# Designing a minibinder for a Piromyces CAP-Gly protein

The surface this binder covers is a patch of strands and loops where isoleucines and a phenylalanine lie among charged side chains. It belongs to a CAP-Gly domain-containing protein from Piromyces, and the binder is a helical protein of 80 residues. All structures and binding outcomes here are computed predictions, with no experimental measurement behind them.

Target sequence: MASRKRLSSMSSTSSNNEEIPINSIVKVKSTGLEGILLYAGKTDFKDGIWYGIRLFNEGQGKNNGSVNGVYYFDCPPNSGVFVLRKNIELIEAYNPAPVVNQFTPPQSPYGIT

Starting binder: SARFQFLQGVAERVKGKNIDELKENTSKPKSEFGPILLEKVRSILSKEFGITEEKDVQTVHQALLIAWYLLKKKAEAAAQ

Co-folded model of the target and the binder:
């Protein structure tokens, strides 16, 4: 029961595969079209890790974020595409560190805040 | 889906009423303005539309973020 494995992973930055954060702005290299990355993971339509992008200009994509009835992300009709990692250029990474008190209202022992 | 189409309509109304704020923030990077816009959208949806479900908030936020980014690209091109 090596739950220790989770603790070690916590400290070790499990590695470093150029992961692109969700909500990053990306470009599809093969078409030059730009959009927001909204999905990264396995899919039912093909093997491999696929990247779902909502293109900025509607109508230039292939899907609405679902393929063959399986939902992956939301976008307008004909505005989404799925591509492999090698076809993506990162334009601006989403940086999730806004400092606004992290949504933890002061940890008041009274519970009202 | 009908819910997504409804939310796209909400997003268009929010975008139109807040277009000047989007324009005023085109000099910021997405990493700074994206979270600010999310909280603005969350507040507007809650107060004006009664919408609080996080998936719905994210849907409207994405639409406004796209609108803002297109304005940002236009502003950058005009300044160069």

At the start, the binder's helix 3 lays Ile66, Tyr69 and Leu70 around target Phe56, and its Lys73 pairs with target Glu34. Binder Phe4, on helix 1, rests against the target's Asp74–Pro76 loop, while binder Lys30, on helix 2, meets target Ile25 and Glu92. Each variant is compared with the baseline, the best design up to that point.

## Helix 3 at the hydrophobic patch, and helix 2 nearby

What happens when Ile66Val and Leu70Ile are made together in helix 3? The pair is predicted to weaken binding. In the baseline, Ile66 lies against target Ile36, Arg54 and Phe56, and Leu70 also touches Phe56, but the variant cannot be placed with confidence. Shortening one side chain and reshaping the other may loosen this cluster, though their effects cannot be separated.

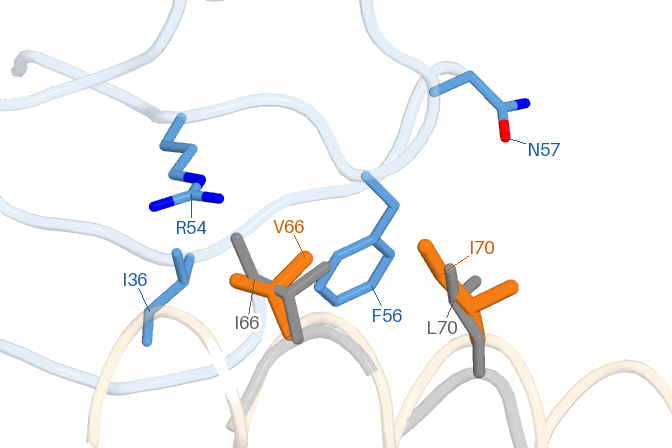
Ile66Val and Leu70Ile near target Ile36, Arg54, Phe56 and Asn57, with old side chains gray, new ones orange and target residues blue. Here and below, any dashes link polar atoms that lie close in one sampled model; the discussion ignores those that don't recur across predictions.

How does an aromatic ring fare, with Leu70Phe alone? Predicted affinity is lower. Leucine's contact with target Phe56 gives way to an uncertain pose. Phenylalanine is also hydrophobic, so its bulk or flat shape may be the difficulty.

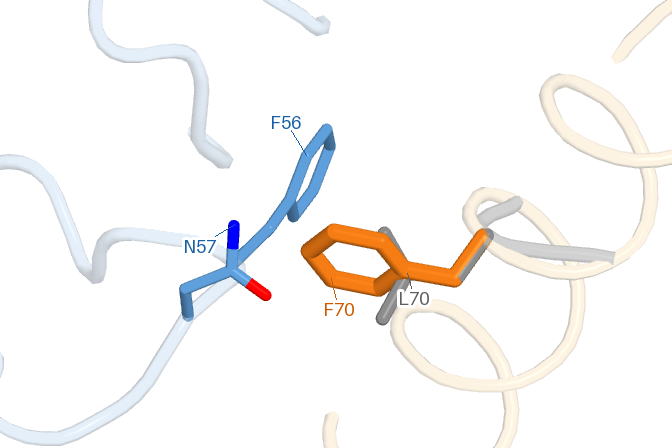
Leu70Phe near target Phe56 and Asn57, with the variant overlaid on the earlier pose.

What about the smaller Leu70Val? The modelled interaction gets weaker, and no reliable pose emerges. Valine may not reach target Phe56 as leucine does, and its branch next to the backbone is less suited to a helix.

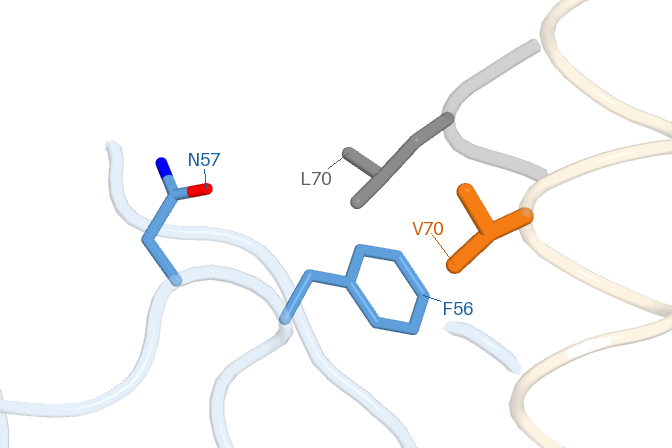
Leu70Val beside target Phe56 and Asn57.

Does removing a charge from helix 2 with Glu39Gln matter? Predicted binding is essentially unchanged, and the baseline stays. Glu39 only grazes target Phe103, and glutamine finds no lasting partner. The binder shifts and its Gln62 gains a hydrogen bond to target Asn23, without a net benefit.

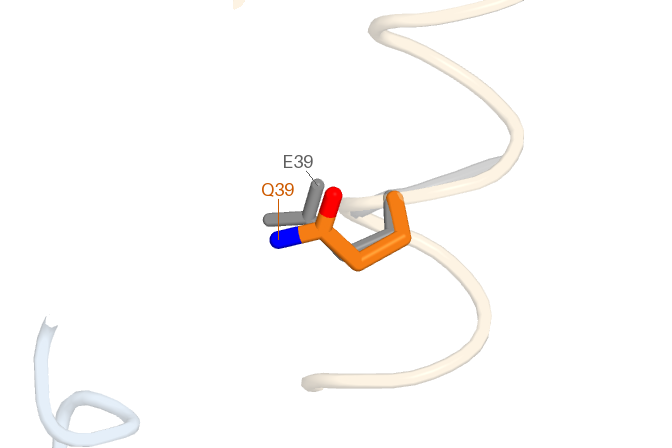
Glu39Gln, with the old binder overlaid on the new pose and no target residue near enough to draw.

How does Leu70Thr behave in helix 3? It is predicted to bind more weakly, with no dependable pose. Threonine puts a short, polar side chain where leucine touched target Phe56. Taken with the phenylalanine and valine variants, this suggests that leucine's length and shape both count.

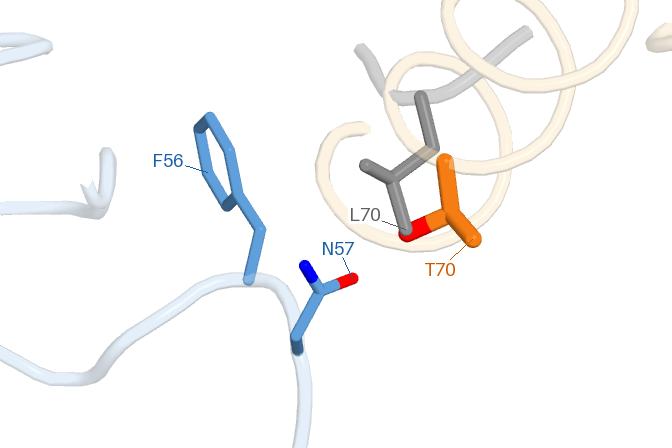
Leu70Thr beside target Phe56 and Asn57.

## Around the target's Arg54

What does Gln62Ser do in helix 3? Predicted binding is reduced. Gln62 lightly brushes target Ile36, Leu38 and Arg54, and with serine the binder's placement becomes uncertain. The longer side chain may matter more than such faint contacts imply.

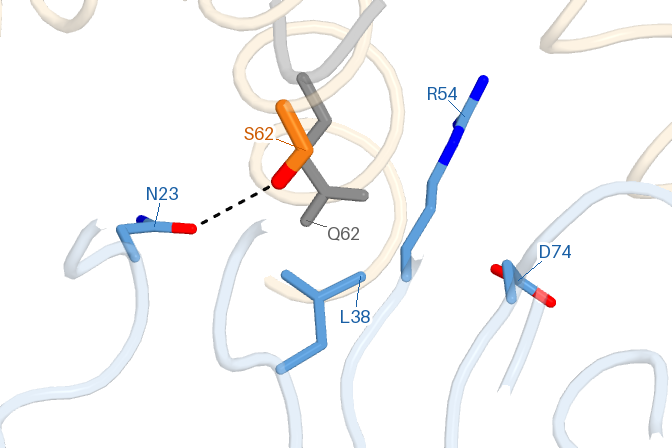
Gln62Ser with target Asn23, Leu38, Arg54 and Asp74.

What follows from adding a charge to helix 1 with Gln8Glu? Predicted affinity is much higher, and this variant becomes the baseline. Gln8 only skims target Arg54 and Pro76, whereas glutamate forms a salt bridge with Arg54 as the pose shifts. The two side chains are nearly the same size, so charge pairing is the likely cause, apparently outweighing repulsion from nearby target Glu58.

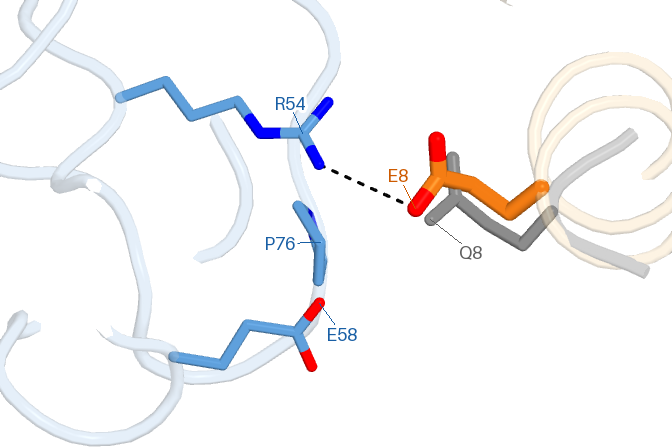
Gln8Glu with target Arg54, Glu58 and Pro76.

## Along helix 3, toward the target's Glu34

What is the effect of Leu64Asn in helix 3? It is predicted to weaken binding greatly. Leu64 has no persistent contact with the target, yet the variant has no trustworthy pose. Contacts do not explain this; leucine may support the binder's own fold, which polar, helix-disfavoring asparagine could disturb.

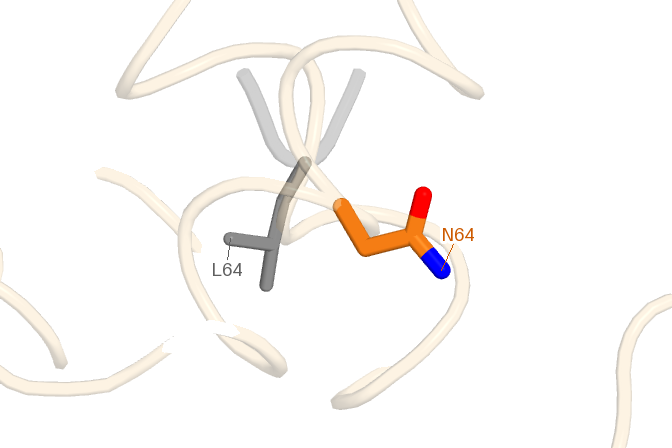
Leu64Asn, overlaid on the earlier pose, with no target residue within drawing range.

How does the binder respond to Tyr69Ser in the same helix? The modelled interaction gets far weaker. Tyrosine's ring lies across target Ile25 and Phe56, and without it the pose is uncertain. Serine keeps a hydroxyl but is probably too small to cover these nonpolar side chains.

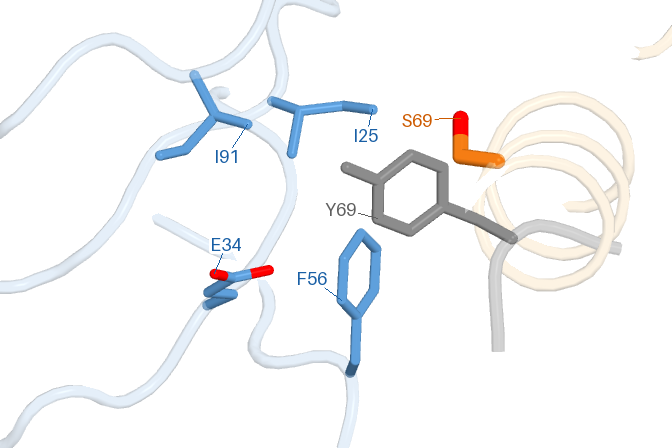
Tyr69Ser with target Ile25, Glu34, Phe56 and Ile91.

What does Lys73Met do, one turn further along? Predicted binding is sharply reduced. In the current baseline, Lys73 makes only slight contact with target Glu34; methionine settles against target Phe56 instead, and the binder moves. The added nonpolar contact apparently cannot replace a positive charge near the glutamate.

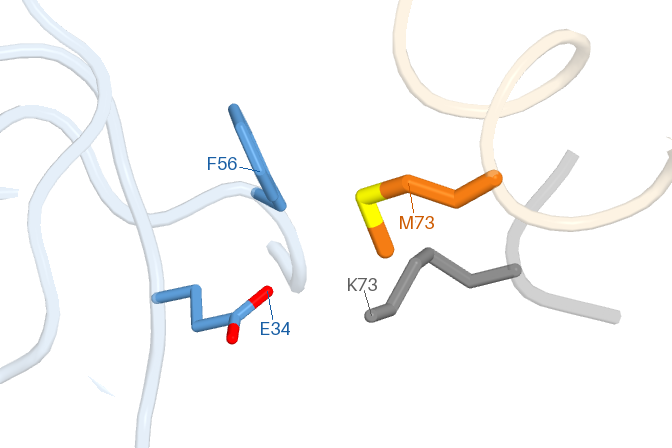
Lys73Met with target Glu34 and Phe56.

What about two acidic substitutions, Pro35Asp in helix 2 and Gln62Glu in helix 3? Together they make predicted affinity much lower. Neither proline nor aspartate at 35 holds a steady target contact. Gln62 now rests on target Ile36 and Leu38, and glutamate keeps only Leu38. A charge beside these hydrophobic residues may be costly, but losing the proline could also contribute.

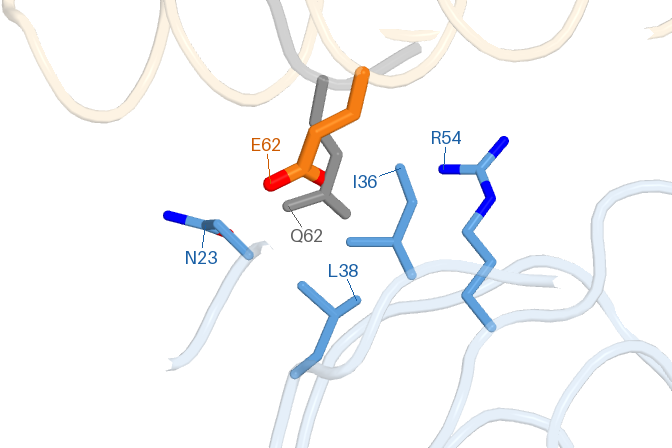
Gln62Glu with target Asn23, Ile36, Leu38 and Arg54.

How do Leu65Ile and Lys73Arg fare together in helix 3? The variant is predicted to bind far more tightly, and both substitutions enter the baseline. Ile65 lightly touches target Ile25 and Ile36, where leucine had no regular contact. Arg73 turns lysine's glancing approach to target Glu34 into a salt bridge, plausibly through its longer reach and broad charged group.

The pose also shifts, adding hydrogen bonds from binder Lys30 to the backbone of target Asn23, and from Lys30's backbone and binder Tyr69 to target Glu92. Neither substitution is tested alone, so the gain belongs to the pair.

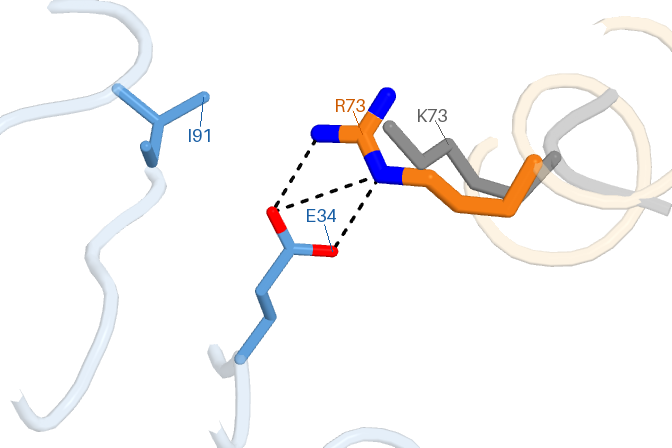
Lys73Arg with target Glu34 and Ile91.

## Around the target's Ile25 and Glu92

What changes when Tyr69Phe removes a hydroxyl from helix 3? Predicted affinity stays about level, and tyrosine is retained. Phenylalanine loses the hydrogen bond to target Glu92 but still covers Ile25 and Phe56, and also leans on Ile91 and Glu92. As the pose shifts, binder Arg3 pairs with target Asp74 and binder Glu24 contacts target Ala97, while binder Lys30 lets go of target Asn23 and Ile25. Set beside the serine variant, this suggests that the ring matters more than the hydroxyl.

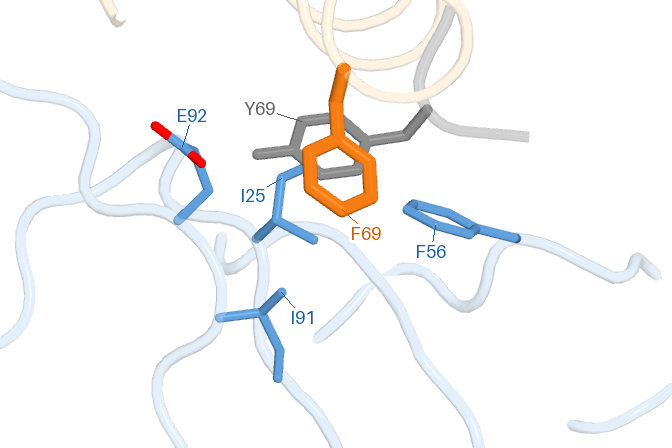
Tyr69Phe with target Ile25, Phe56, Ile91 and Glu92.

What does a charge reversal late in helix 3, Glu76Arg, bring? Predicted binding drops steeply. Neither side chain keeps a contact with the target, although binder Gln62 loses a hydrogen bond to target Asn23. The contacts leave so large a change mostly unexplained; another positive charge among the binder's nearby lysines and Arg73 might unsettle the helix.

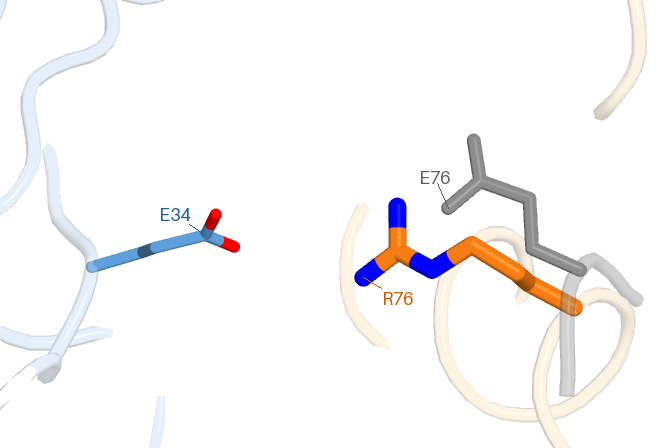
Binder Glu76Arg with target Glu34.

How does Lys30Leu play out in helix 2? It is predicted to strengthen binding, and it joins the baseline. Leucine gives up lysine's hydrogen bond to the backbone of target Asn23. It keeps the packing against Ile25 and Glu92 and the backbone hydrogen bond to Glu92, and adds contacts with Ser24, Ala93 and Tyr94. A branched nonpolar side chain seems to fill this spot better.

In the shifted pose, binder Ser31 bonds backbone to backbone with target Ala93, binder Arg3 pairs with target Asp74, and binder Lys55 rests on target Tyr71. Binder Tyr69 loses its hydrogen bond to target Glu92.

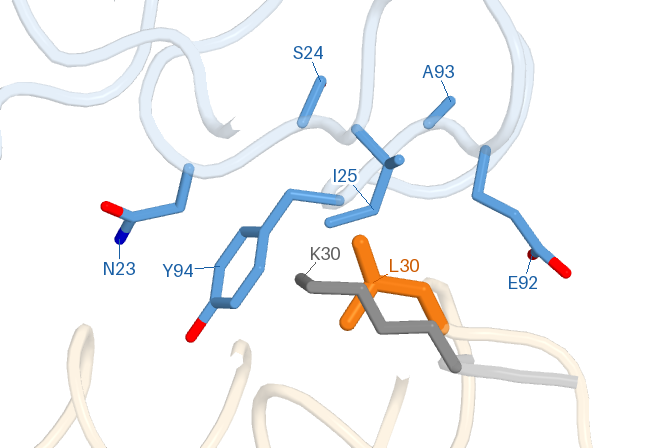
Lys30Leu with target Asn23, Ser24, Ile25, Glu92, Ala93 and Tyr94.

What does Pro29Met do in the neighboring binder loop? The modelled interaction gets much weaker. Proline just grazes target Glu92, and methionine makes no stable contact. Binder Leu30 loses its contact with target Ser24 and its backbone bond to Glu92, and binder Arg3 parts from target Asp74. New hydrogen bonds, from binder Gly34 to target Tyr94 and binder Tyr69 to target Glu34, do not compensate. Proline's rigidity may hold Leu30 in position.

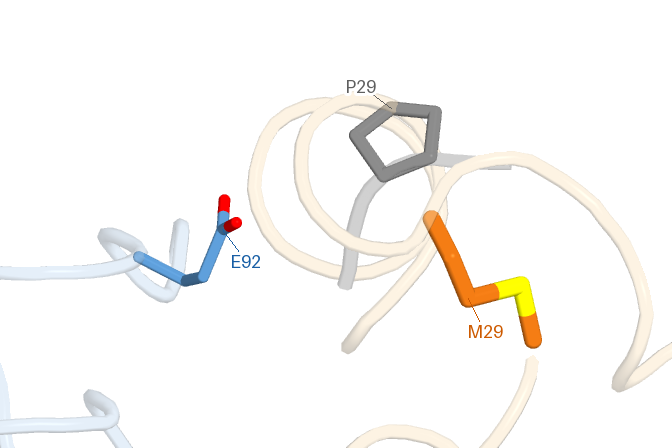
Pro29Met with target Glu92.

## The whole interface

The best design carries Gln8Glu, Lys30Leu, Leu65Ile and Lys73Arg. It is predicted to bind far more tightly than the starting binder, with a confidently modelled interface.

Final binder: SARFQFLEGVAERVKGKNIDELKENTSKPLSEFGPILLEKVRSILSKEFGITEEKDVQTVHQALIIAWYLLKRKAEAAAQ

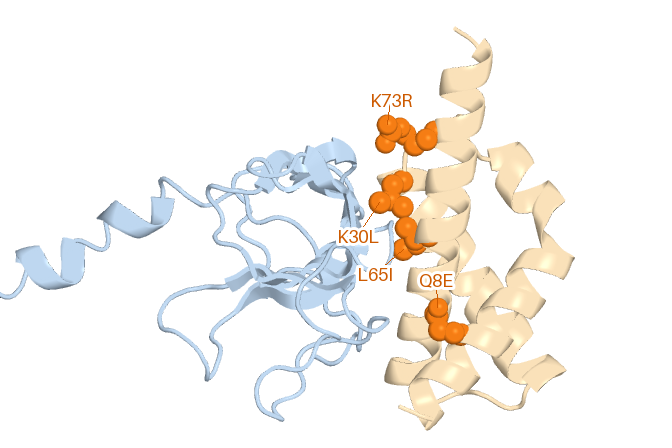
The final complex, with the target pale blue, the binder pale orange and side chains that differ from the start as orange spheres.

The predictions favor well-fitted nonpolar side chains over the target's Ile25, Ile36 and Phe56: isoleucine at binder position 66, an aromatic ring at 69 and leucine at 70. Binder Leu30 extends this packing toward target Tyr94, and Phe4 covers the Asp74–Pro76 loop. Ile65, introduced only alongside Arg73, lies against target Asn23, Ile36 and Tyr94. Glutamine suits position 62, where it touches target Ile36 and Leu38 and hydrogen bonds to Asn23.

Around this center, the predictions favor complementary charges, especially binder Glu8 facing target Arg54 and a positive side chain at 73 facing target Glu34. Binder Arg3 and Lys72 add salt bridges to target Asp74 and Glu92.

They argue against shrinking positions 62 or 69 to serine, changing the size of Leu70, removing the charge at 73, or combining acidic substitutions at 35 and 62. They also favor keeping binder Pro29, Leu64 and Glu76, which hardly touch the target but may hold the binder in shape.